Q: What surface does this 81-residue minibinder cover on its target, a pyridoxamine 5'-phosphate oxidase N-terminal domain-containing protein from Desulfotomaculum sp.?

Target: MAKIPEEVIEALADKNSVKMMATVDKEKKVNLVPIGSVRVLDEERLAYACCFNGKTKSNLETTKRAAVAIFKPPMDGYQVKGMFVKWETSGELYEQMNQALSATFKKLGVEGKVDAVGIIKVTEAYALSLPIAGEKLA

Starting binder: SDAPFRTSIGVALQFAPSEMLFKTGQSDRALRLLDRILDYLERNFDPDDIDSRDNLGYARFLRAYLGEMAKEAAEAASGHH

In silico complex, binder last:
Amino acid sequence: MAKIPEEVIEALADKNSVKMMATVDKEKKVNLVPIGSVRVLDEERLAYACCFNGKTKSNLETTKRAAVAIFKPPMDGYQVKGMFVKWETSGELYEQMNQALSATFKKLGVEGKVDAVGIIKVTEAYALSLPIAGEKLA
Amino acid sequence: SDAPFRTSIGVALQFAPSEMLFKTGQSDRALRLLDRILDYLERNFDPDDIDSRDNLGYARFLRAYLGEMAKEAAEAASGHH
């Protein structure tokens, strides 16, 4: 298990970063979705709110594998790879993320709900942009 | 054209360019691209397909979210002029 590098933590915390998550099913078919709610939970784990991600949810439950790409303007990119640990459907983390996103859905007048909060343990991290593109950071 | 929208992955991949355009200052282009994505998803909506439901739900959320941010930015800029 890898500790999340400082630059990745900073990129994930930056509100201007664009984030996507790749998962795979049992037949090795890839799924790729936006995942703007991804945040650092602690030095080794990420959390995300599952809102519009039914196939991603199913893939995480069956194969566990995830890759998150983070593109921080103007020129930074990172990839973290990890393994799905569990869903949280109650408790402080779930309630915090659910309340924040529900308030946003209500403010915007759109339908949405947080089905669960997914916990992902980080296993690898890479730089994806210059000057150290391709370098393993953890 | 509809070429980038022909697959579920192709549709999902268009959200990232939309966000990048928006976050690098090209808000009008970003919202126009999202409107094209929404038009495609609504025309081809299949309620029995989980990808169709998820992509449309997310596209509606993202369009509303970025639209609100663009409106707030325009109001702030007019307060400086």

A: A largely hydrophobic patch with lysines around it. Binder helix 1 lies over the target's strand residues V18, M20, L32 and P34, while helix 3 covers target F52 through K55 and F105, L108 and V110. All structures and effects on binding here are computed, not measured. Each round alters the template, the best binder so far.

Q: Suppose L13W/D54T/Y58W were present. Would this be a poorer binder?

A: Yes, a far poorer one in the prediction. In the template, L13 rests on target L32, D54 hydrogen-bonds to the target's G54 backbone, and Y58 lies against target P34 and F52. The variant cannot be placed reliably; the tryptophans may be too bulky.

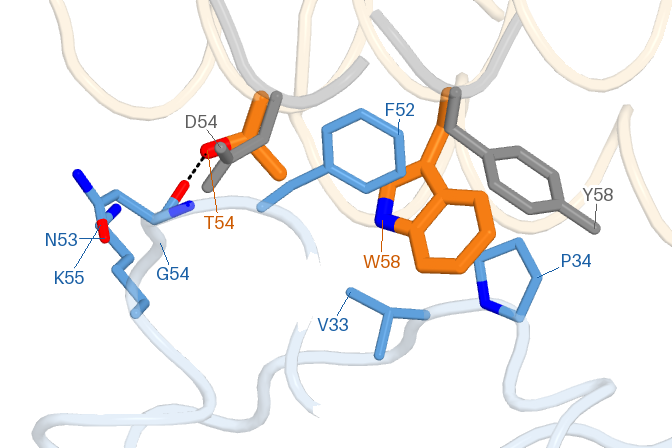
D54T and Y58W near target P34, F52 and G54, with old side chains gray, new ones orange and target residues blue. In every panel, a dashed line is a polar contact in that particular model; the text follows the consensus of the predictions, so the two can differ.

Q: How does K23E/G57W fare against the template?

A: Far worse, with no dependable predicted pose. Binder K23 donates hydrogen bonds to the backbone of target K15 and S17, which glutamate cannot do. Tryptophan also adds bulk where G57 only grazes target F52. Either could be responsible.

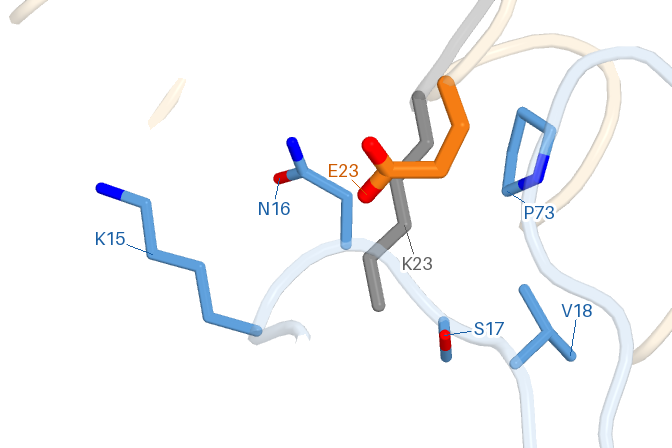
K23E beside target K15, N16 and S17.

Q: Which direction does binding move with D54R/Y58E?

A: Sharply downward in the model, and the pose is uncertain. Arginine reverses the charge beside the target's G54 backbone, while glutamate replaces the ring covering target P34 and F52, plausibly a poor place for a charge.

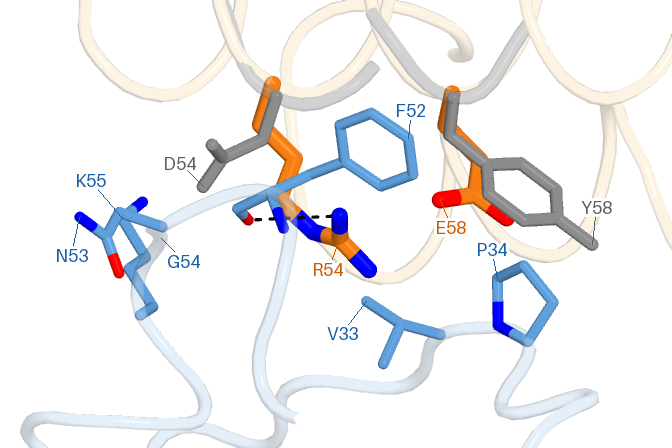
D54R and Y58E near target P34, F52 and G54.

Q: So if I introduce I9V/L13F, does binding go down?

A: No, it is predicted to hold steady, and the template stays. Like the isoleucine, V9 only brushes the target, while F13 gives up leucine's packing on target L32 and skims target M20. This edge seems to tolerate some hydrophobic exchange.

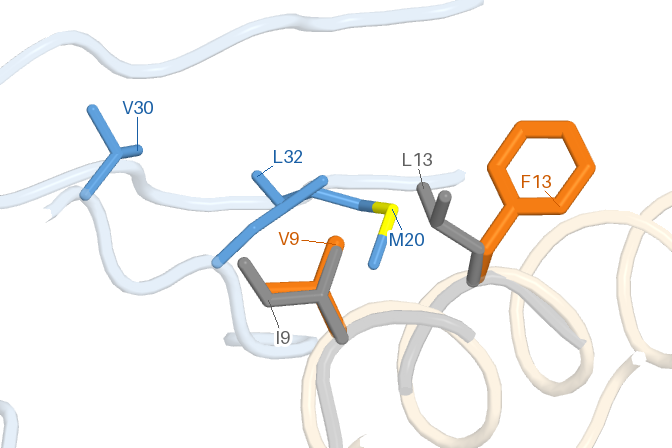
I9V and L13F near target M20, V30 and L32.

Q: Does K23N/G57K/Y65L weaken binding?

A: No, it strengthens predicted binding, and this becomes the template. N23 hydrogen-bonds to the backbone of target N16 instead of K15 and S17. K57 reaches where glycine could not, lying against target F52 and forming a salt bridge with target E111. L65 keeps tyrosine's contact with target L108, and binder M20 gains target F71. The credit cannot be divided among the substitutions.

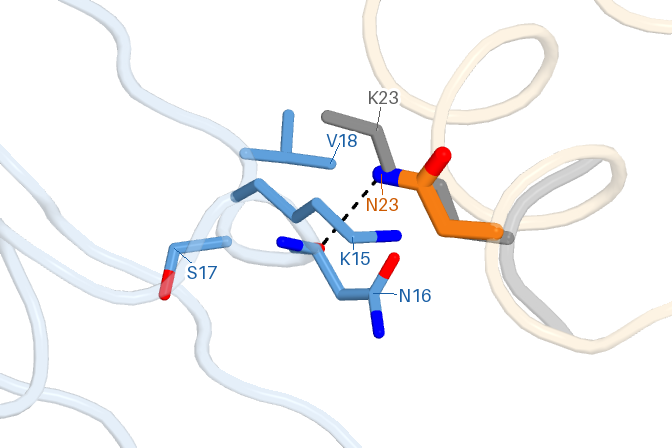
K23N beside target K15, N16 and S17.

Q: Suppose the new template carried N23V/I50E. Would it bind more poorly?

A: Yes, the model says so. V23 touches target N16 and P73, but its side chain cannot hydrogen-bond. E50 keeps isoleucine's contact with target G54 but loses target K55. The missing hydrogen bond is a possible cause.

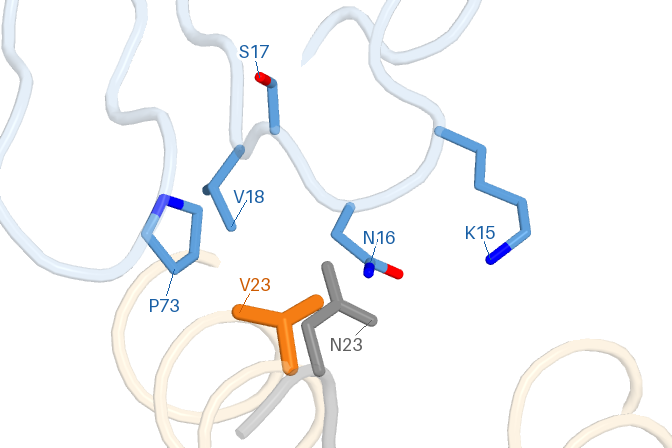
N23V near target N16 and P73.

Q: How does I9E/G10L/I50E compare with the template?

A: It is predicted to fare worse. E9 skims target V30 as isoleucine does, position 10 still has no lasting contact, and E50 trades packing on target K55 for a hydrogen bond to its backbone. The contacts offer no clear explanation.

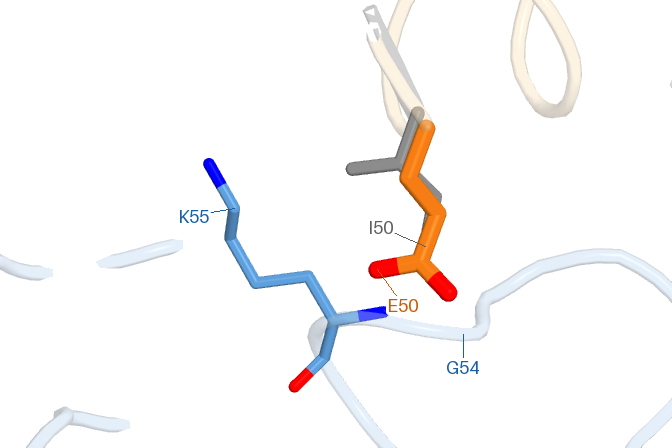
I50E beside target G54 and K55.

Q: Which way does binding move with P17E/I50E?

A: Strongly upward in the prediction, so both substitutions join the template. Position 17 has no sustained target contact before or after, and E50 retains only target G54, yet binder I9 and A12 now settle on target L32. Removing a proline may let helix 1 form more regularly and seat better. Since I50E also appears in two losing variants, P17E is the likelier cause, though it is never tested alone.

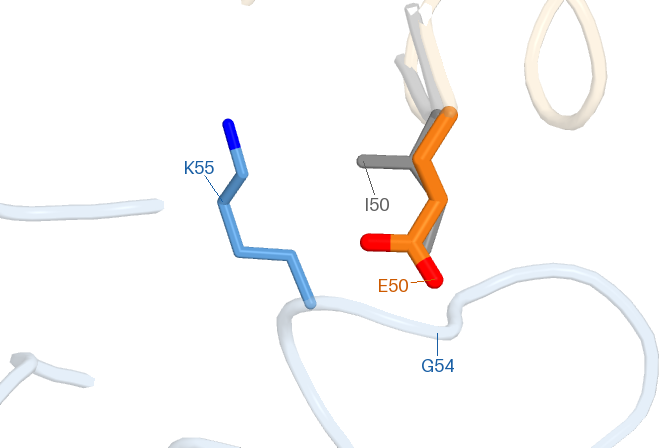
I50E beside target G54 and K55.

Q: If I add A64E/E72H to that, does binding go down?

A: Yes, predicted binding drops steeply, leaving no trustworthy pose. A64 sits against the target's hydrophobic L108, an awkward neighbor for glutamate, and histidine removes the negative charge that pairs E72 with target K107.

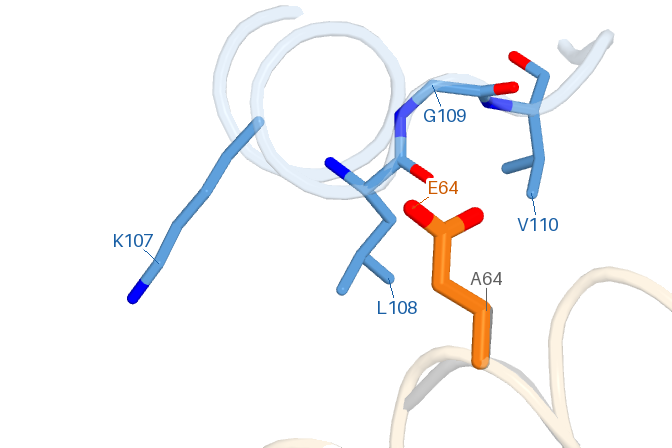
A64E, laid onto the template's pose, near target K107, L108 and V110.

Q: Does E19Q/N23Y/D54Q weaken binding?

A: Yes, greatly, by the model's estimate. Q19 stays on target V18, but Y23 and Q54 lose the hydrogen bonds to the backbone of target N16 and G54, and binder M20 leaves target F71. New packing of Y23 on target V18 and D51 on target K55 apparently cannot compensate.

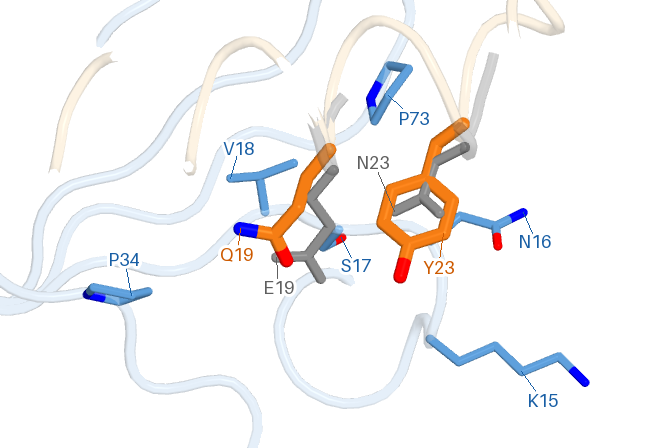
N23Y and E19Q near target N16 and V18.

Q: Suppose A12G/M20L/A64I were present. Would the binder be poorer?

A: Yes, the prediction is much poorer. L20 keeps methionine's target partners, V18, F71 and P73, but G12 lacks the methyl group that rests on target L32. I64 reaches beyond target L108 to V110, while binder F61 loses that V110 contact and K57 loses target E111. The larger residue may nudge helix 3 out of place.

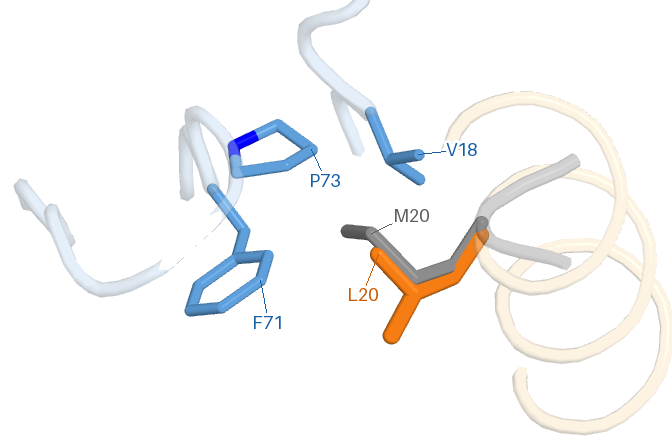
M20L among target V18, F71 and P73.

Q: How does A16P/E50L/Y58H fare?

A: Far worse, as computed. P16 still meets target M20, H58 still meets target P34 and F52, and L50 regains target K55. However, binder I9, A12 and L13 all leave target L32, perhaps because proline distorts helix 1. The smaller, more polar histidine could also contribute.

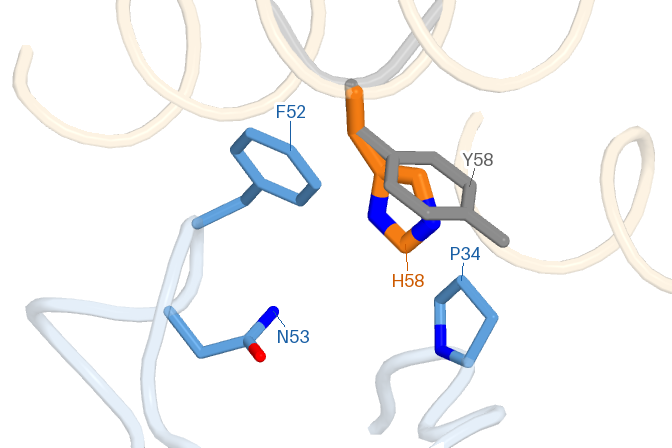
Y58H beside target P34 and F52.

Q: Where does binding go with F15L/E72I?

A: Far downward in the prediction, which finds no convincing placement. Leucine removes the aromatic ring resting on target P34, and isoleucine cannot form a salt bridge with target K107. Their separate costs are unknown.

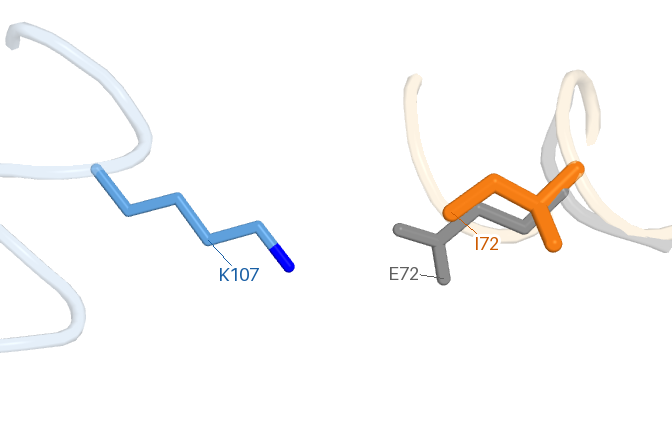
E72I, laid onto the template's pose, near target K107.

Q: So if I introduce D54N/L65D, does binding drop?

A: Yes, it is expected to. N54 hydrogen-bonds to the backbone of target F52 instead of G54, and D65 puts a charge where leucine meets target L108. Both still touch the target, but probably with less suitable chemistry.

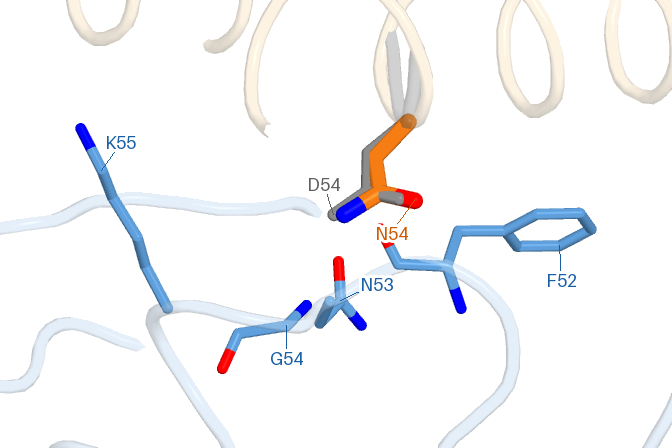
D54N near target F52, N53 and G54.

Q: Does F15P/D51E weaken binding?

A: Yes, modelled binding falls a long way. P15 loses phenylalanine's hold on target P34, and binder I9 and A12 leave target L32, again suggesting a disturbed helix. E51 keeps aspartate's charge but loses the salt bridge to target K55 and merely brushes target N31.

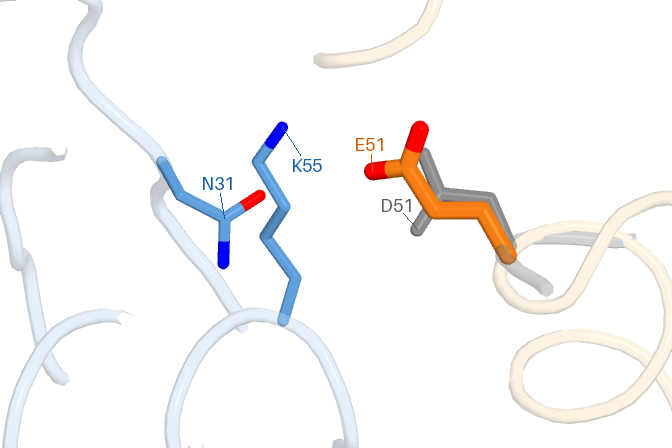
D51E near target N31 and K55.

Q: Suppose E19Q/K57P were present. Would that make a poorer binder?

A: No, it is predicted to be about as good, so the template stays. Q19 keeps the contact with target V18. P57 still touches target F52 but loses the salt bridge to target E111, while binder E50 shifts from target G54 to K55 and D54 gains target N53. That bridge seems dispensable, or the new contacts offset it.

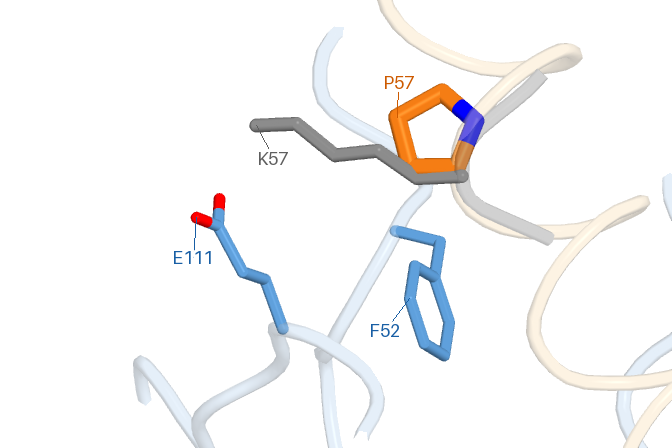
K57P near target F52 and E111.

Q: Which design is best overall?

A: The one carrying P17E/K23N/I50E/G57K/Y65L, with a confidently modelled interface and far better predicted binding than the start.

Final binder: SDAPFRTSIGVALQFAESEMLFNTGQSDRALRLLDRILDYLERNFDPDDEDSRDNLKYARFLRALLGEMAKEAAEAASGHH

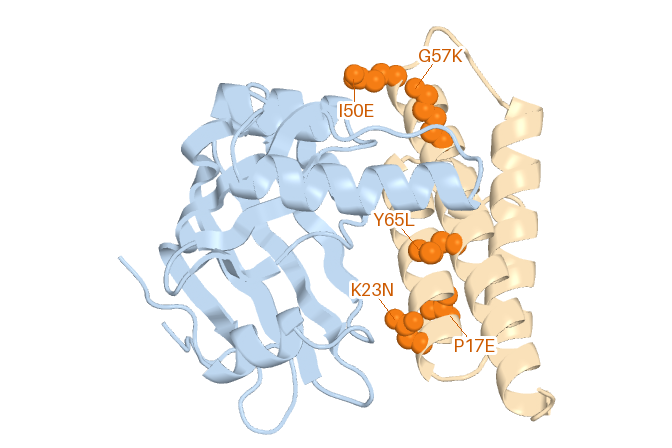
The final complex, with the target pale blue, the binder pale orange and side chains that differ from the start as orange spheres.

Q: What does this target want from a binder?

A: The predictions favor a hydrophobic center with well-placed polar contacts around it, though grouped substitutions make each preference an inference. On helix 1, that means nonpolar residues at 9, 12 and 13 against target L32, aromatic F15 on target P34, and M20 against target V18, F71 and P73. Position 23 appears to need a hydrogen-bond donor, such as asparagine, that reaches the target's loop backbone around N16.

On helix 3, they favor aromatic Y58 and F61 around target F52, with small A64 and an uncharged residue at 65 on target L108. Binder D54 suits the target's G54 backbone, and acidic D51 and E72 pair with target K55 and K107. Positions 19 and 57 look more forgiving.

The predictions argue against proline at 15 through 17, negative charge at 58, 64 or 65, extra bulk at 64, and giving up the backbone hydrogen bonds at 23 and 54.